Engineer: The target is the HTH-type transcriptional regulator MT1864/Rv1816-like C-terminal domain-containing protein from Nocardia, possibly just one domain of it: MRGFADLGARFAVHDNEIPRVRIDRMAGEYIDFAAQRPEMFTPMFRHDLLQGSGENLRRKTIPIYRSWADLVAGCVPDRAEERAFGLWTNLHGIATLVANGSVELIAPGIDPNRLALRTVAQHLAD

The starting design is a 66-residue minibinder: EIMKLTIEHNGKTYEREIDPKDKDHAITVIGVNEMYAQALEAGKLTFEEVEKKLEEAFDYYEEAFA

Folding the sequences together gives this model.
């Protein structure tokens, strides 16, 4: 799927940063991708993780999540798997609302990119 | 009302002034500064590498929170 390749390319730009900065940059890229390419973003995750469909989608989604989880462990090893999953689910929720145009309707005045960065800081704290 | 973020290592000092009024920005850059300090203490980066990378990171956060 071209959506996974595009997202992966956006993430790879930041490979030379320490994990803490890479997570922030990748969070921003994730939100931006959902905003800019909702037609690519929306089907990527409905068909792979929640429905268990598409072997090619599963093969591409799991490596992206694992790279994300590894960065979280590089920042805070304590409960890193729980932190990574919690962080991803929160970022995914923000991205989904961005992609379907719901942010202004549900939470007028919220900047999703600033919220994403706050969410990273919160999940890596303690 | 200016906050200083510092890293000291082997007689060298890096400092960056930030405005603490933007609490989301401040929390983020304080955490980033701490992670670079940890990488320096662990010997994963040299002080000069931290200096350069931290300046680049802070410039990014200035734009991200603008």

How does it sit on the target?

Analyst: It has no reliably predicted placement, so none of its contacts can be trusted. Every structure here is computed, and every effect on binding is a judgment from a predicted interface, not a measurement.

Engineer: How does the swap K53R, in the binder's second helix, fare?

Analyst: K53 has no dependable partner, and the candidate ranks worse than the start. Arginine keeps the positive charge, but the placement stays uncertain, so contacts can't explain the drop.

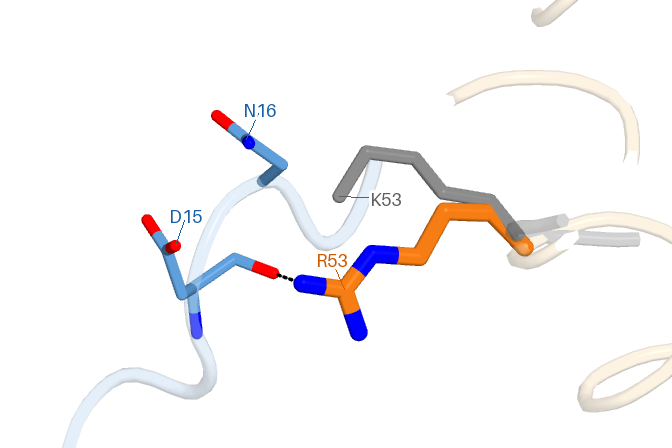
K53R with target D15 and N16, showing the old side chain in gray, the new one in orange and target residues in blue. Throughout, dashed lines are the polar contacts of just the one model drawn; a bond that most other predictions lack is treated as absent in the text.

Engineer: What about Y60P, in the same helix?

Analyst: What Y60 touches at this stage is unknown. The swap ranks worse, again without a settled pose. Proline lacks the backbone NH that a helix uses for hydrogen bonding, so it may disturb the fold.

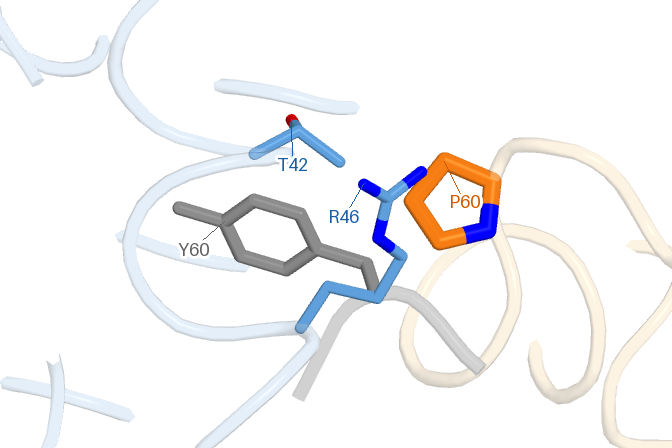
Y60P with target T42 and R46, the old binder laid onto the new pose.

Engineer: And Y36W, in the binder's first helix?

Analyst: Y36 has no contacts to go on, and tryptophan ranks worse. The larger ring brings no clear docking, which leaves the cause open.

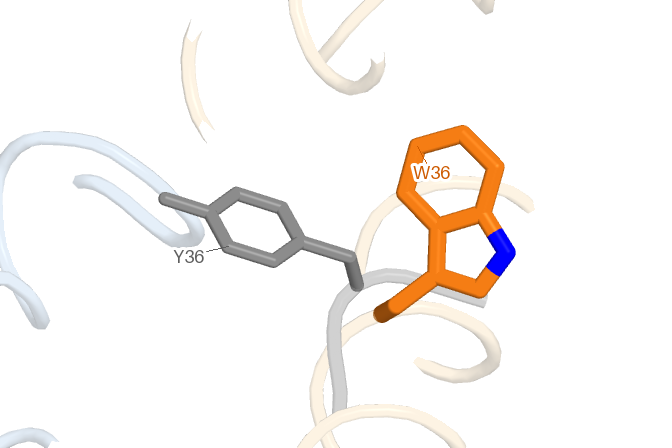
Y36W, the old binder laid onto the new pose, with no target residue close enough to draw.

Engineer: T28L trades a small polar side chain in that helix for a hydrophobic one. What happens?

Analyst: T28's partners are uncertain in the starting design. This candidate ranks worse, and leucine's surroundings are too doubtful to suggest why.

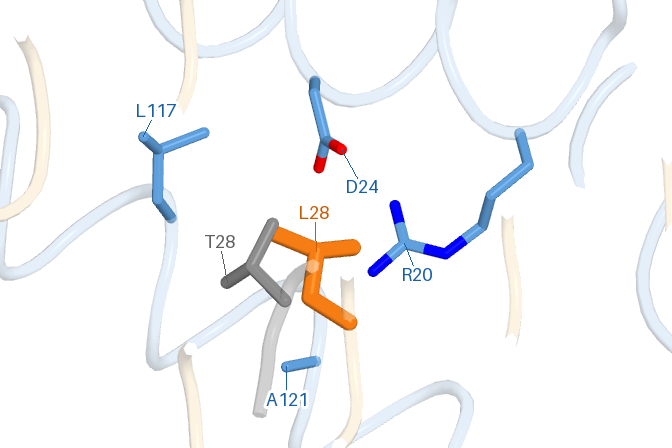
T28L with target R20, D24, L117 and A121.

Engineer: V32S goes from hydrophobic to polar, a turn further along. How does it do?

Analyst: V32 can't be placed against the target, and serine ranks worse. The binder still finds no definite site, so there is no contact to blame.

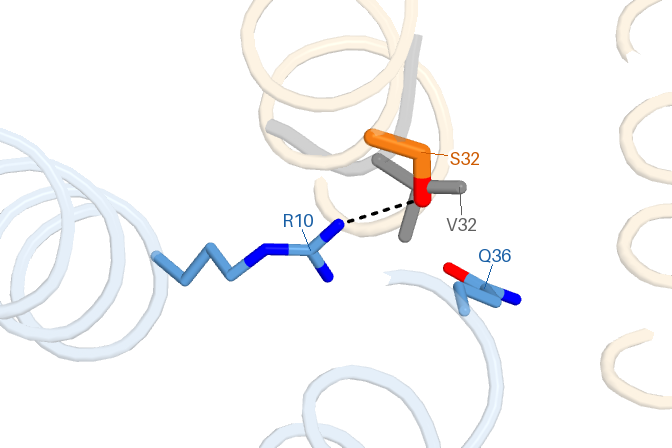
V32S with target R10 and Q36, the old binder laid onto the new pose.

Engineer: What does D22Q do in a binder loop?

Analyst: D22 has no established partner here. Removing its negative charge gives a candidate that ranks worse, with both the pose and the reason unresolved.

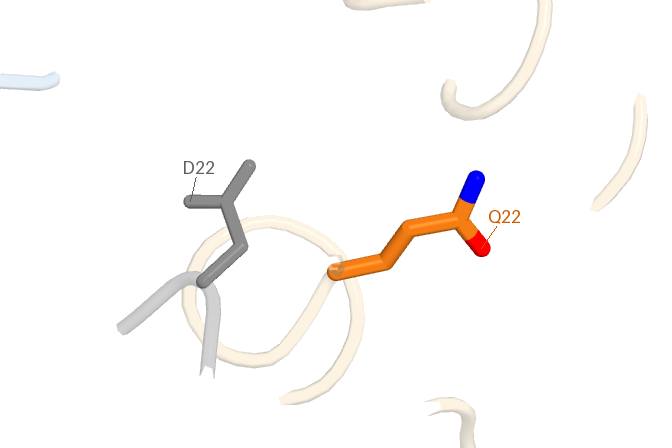
D22Q, the old binder laid onto the new pose, with no target residue in drawing range.

Engineer: And L45I, in the loop between the binder's helices?

Analyst: Nothing firm is known of L45's contacts. Isoleucine ranks worse. It only moves the side chain's branch point, and no trustworthy interface appears to explain the effect.

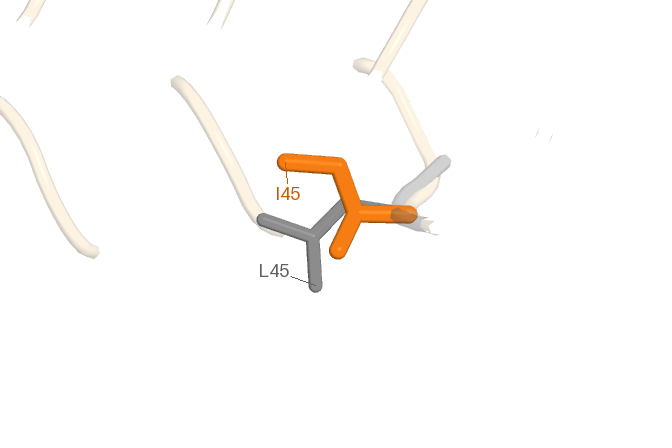
L45I, the old binder laid onto the new pose, with no target residue near enough to show.

Engineer: What about M35Q, in the first helix?

Analyst: M35 likewise has no dependable contacts. This candidate ranks far better and becomes the running best. The binder now has a defined pose, with Q35 resting against target P19 and R20 and hydrogen bonding to the R20 backbone. Glutamine has roughly methionine's reach but ends in an amide, and that directional bond probably helps fix the helix in place.

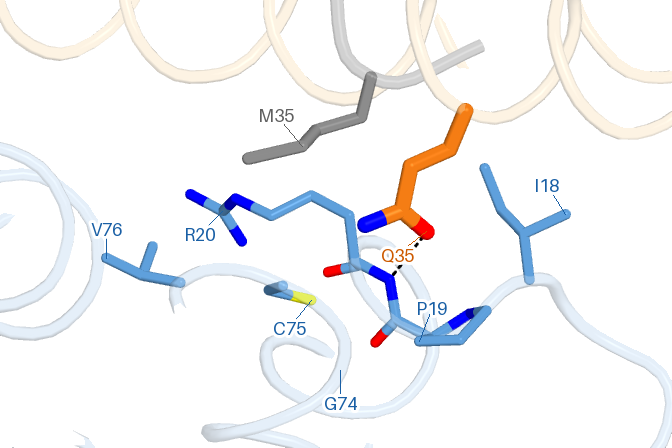
M35Q with target I18, P19, R20, G74, C75 and V76.

Engineer: With Q35 carried forward, how does K53R fare?

Analyst: K53 now just grazes target N16. Arginine ranks far worse than the running best. It lies against N16 and hydrogen bonds to the backbones of target D15 and N16. Elsewhere, binder I27 gains contact with target A121, while binder Y60 loses target R25. The new bonds may pull the binder out of a better seating, so extra contacts need not mean a better interface.

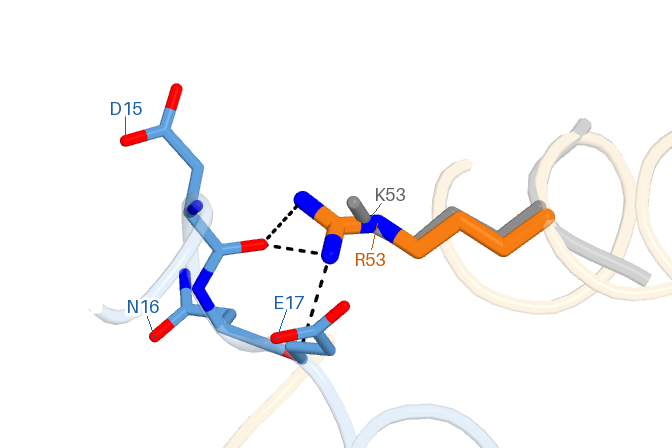
K53R with target D15, N16 and E17.

Engineer: What about T46S, in the loop between the helices?

Analyst: Binder T46 makes no consistent contact with the target. The swap ranks better and joins Q35 in the running best. Serine makes no lasting contact either, so the interface doesn't explain the gain. Losing a methyl group might let the loop settle more easily.

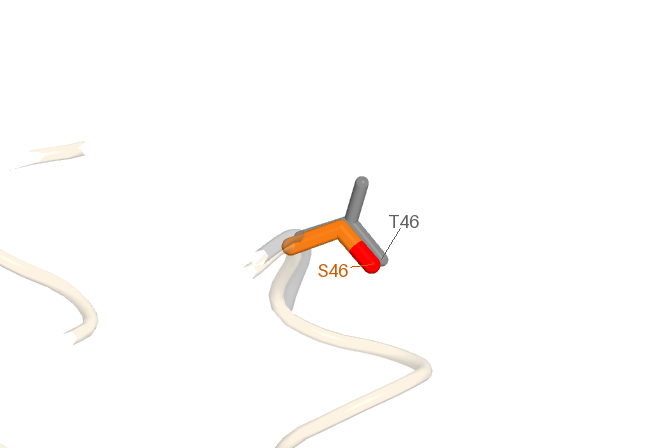
T46S, with no target residue close enough to draw.

Engineer: And the same chemical change in the first helix, T28S?

Analyst: Binder T28 hydrogen bonds to target R20. Serine ranks far worse. It keeps a hydroxyl but loses the bond, only brushing target R20, D24 and A121. Binder D24 also stops packing against target Q122, although target R114 gains a salt bridge from binder D22 and a hydrogen bond from the binder's F65 backbone. Threonine's methyl may hold its hydroxyl in position. Leucine, tried on the starting design, has no hydroxyl at all.

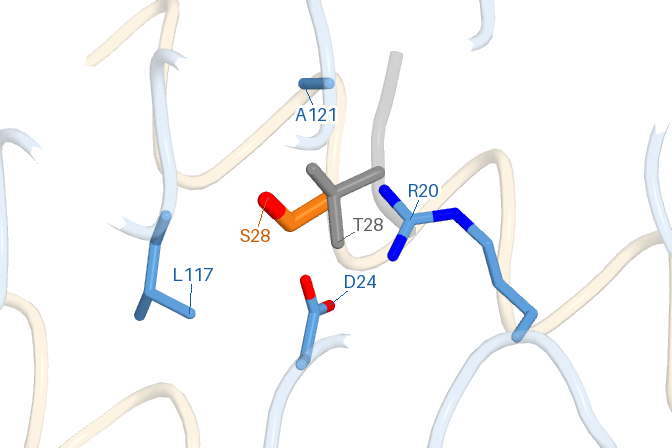
T28S with target R20, D24, L117 and A121.

Engineer: How does Y61W do in the second helix?

Analyst: Binder Y61 leans on target D24 and hydrogen bonds to it. With tryptophan the candidate ranks far worse, and its placement becomes unreliable. Tyrosine's hydroxyl suits an aspartate, and the bulkier indole probably can't offer a donor in the same spot.

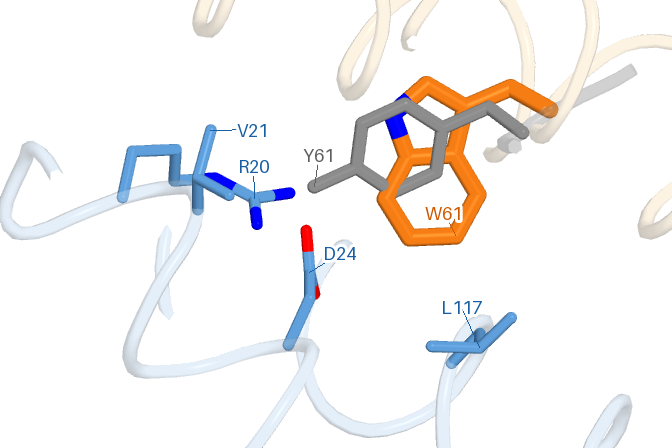
Y61W with target R20, V21, D24 and L117.

Engineer: What about a shorter side chain at binder position 53, K53T?

Analyst: K53 has only its glancing contact with target N16. Threonine ranks worse and has no regular partner. Binder A57 gains packing against target V21, and the binder's F65 backbone bonds to target R114. However, binder D24 and I27 lose their packing on target Q122 and A125 respectively, and binder T28 loses its bond to target R20. Both replacements for lysine rearrange distant contacts, suggesting that this position influences how the whole binder sits.

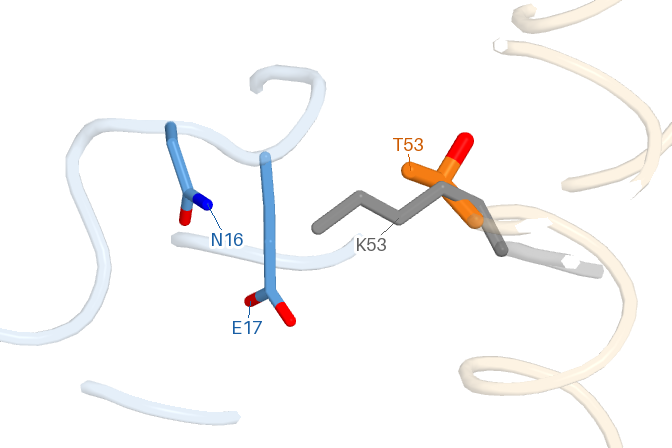
K53T with target N16 and E17.

Engineer: And A64G, near the end of the second helix?

Analyst: Binder A64 lightly touches target R114 and L117. Glycine ranks better, so the running best now carries Q35, S46 and G64. Its own contacts remain just as light, but binder Y61 gains packing against target L117. Removing the methyl may give that ring room to approach, outweighing glycine's usual cost in a helix.

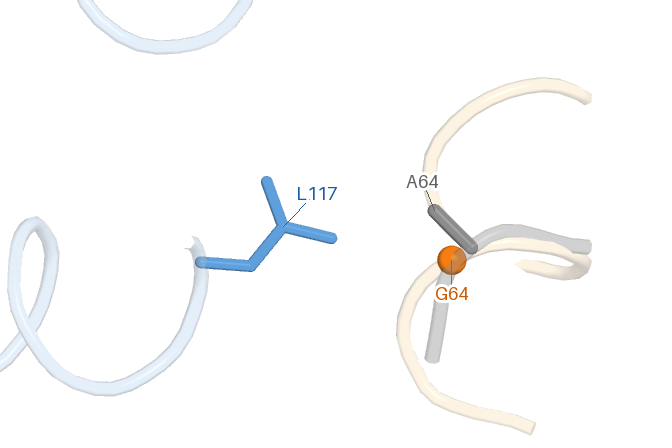
A64G with target L117.

Engineer: What happens on that design with Q35M, restoring the original residue?

Analyst: Binder Q35 sits against target P19 and R20 and bonds to the R20 backbone. The reversal ranks far worse. Methionine keeps the packing but not the hydrogen bond, and binder D24 loses its packing against target A121 and Q122. This supports the inference that the amide matters beyond simply filling space.

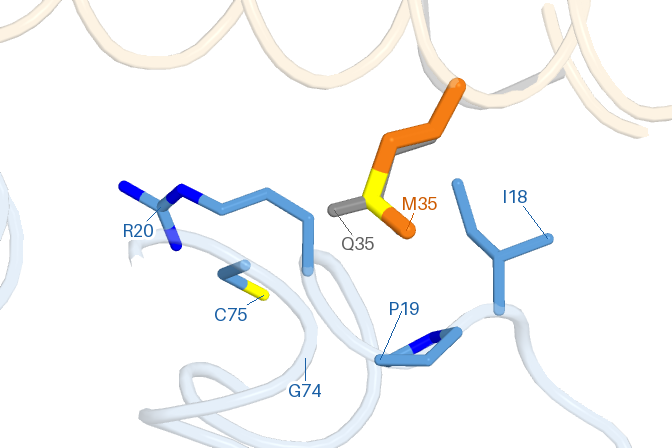
Q35M with target I18, P19, R20, G74 and C75.

Engineer: How about Y60A?

Analyst: Binder Y60 lies against target R25. Cutting it back to alanine ranks far worse and leaves no convincing pose. Alanine suits helices, so the likely cost is the missing ring, a good flat surface for an arginine. The earlier proline removes that ring too.

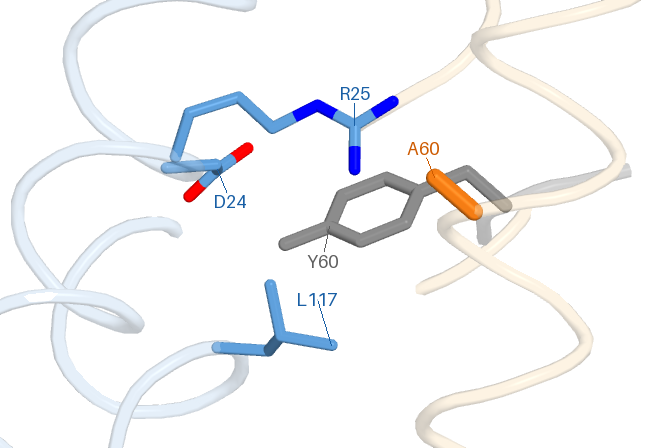
Y60A with target D24, R25 and L117, the variant laid onto the earlier design's pose.

Engineer: And Q35Y?

Analyst: Binder Q35 again starts with its packing on target P19 and R20 and its bond to the R20 backbone. Tyrosine ranks far worse. It contacts target R20 and C75 and bonds to the C75 backbone instead. Binder T28 loses its bond to target R20, binder V32 its packing on R20, and binder I27 its packing on target A125. Taken with methionine, this suggests the position needs a hydrogen bond at glutamine's particular reach.

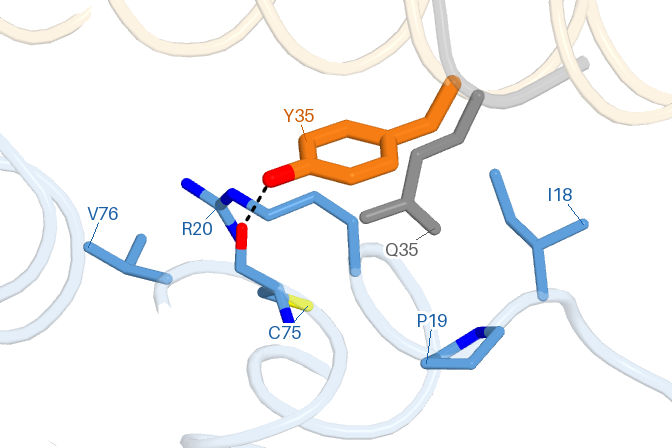
Q35Y with target I18, P19, R20, C75 and V76.

Engineer: Which design comes out best overall?

Analyst: The one carrying M35Q, T46S and A64G, which ranks far better than the start and has a confidently predicted interface: EIMKLTIEHNGKTYEREIDPKDKDHAITVIGVNEQYAQALEAGKLSFEEVEKKLEEAFDYYEEGFA

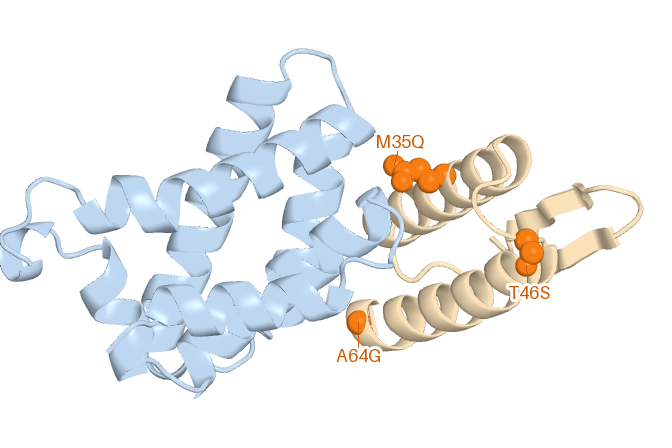
The whole final complex, with the target pale blue, the binder pale orange and the side chains that differ from the start as orange spheres.

Engineer: So what does this target want from a binder?

Analyst: The predictions favor two helices covering target residues from I18 to R25 and from R114 to A125. On the binder's first helix, they favor an amide at Q35 for the target's R20 backbone and a branched, hydroxyl-bearing T28 for a further bond to R20. On the second, they favor tyrosines, with Y60 against target R25 and Y61 bonding to target D24 while resting on target L117.

The modelled interface also uses acids, with binder D22 and D24 forming salt bridges to target R118, and binder D24 bonding to target Q122. Hydrophobic and aromatic side chains supply packing: binder I27 on target A125, V32 on target R20 and V21, Y36 on target I18, and F65 on target L117 and R118. The binder's A66 backbone bonds to target R114. These preferences are less certain, since none of those binder residues is swapped in a well-placed design.

At the binder's margins, the predictions favor serine at 46, glycine at 64 and keeping lysine at 53. They disfavor methionine or tyrosine at 35, serine or leucine at 28, removing the ring at 60 and enlarging it at 61. More generally, they weigh against swaps that gain new contacts at the expense of the central ones.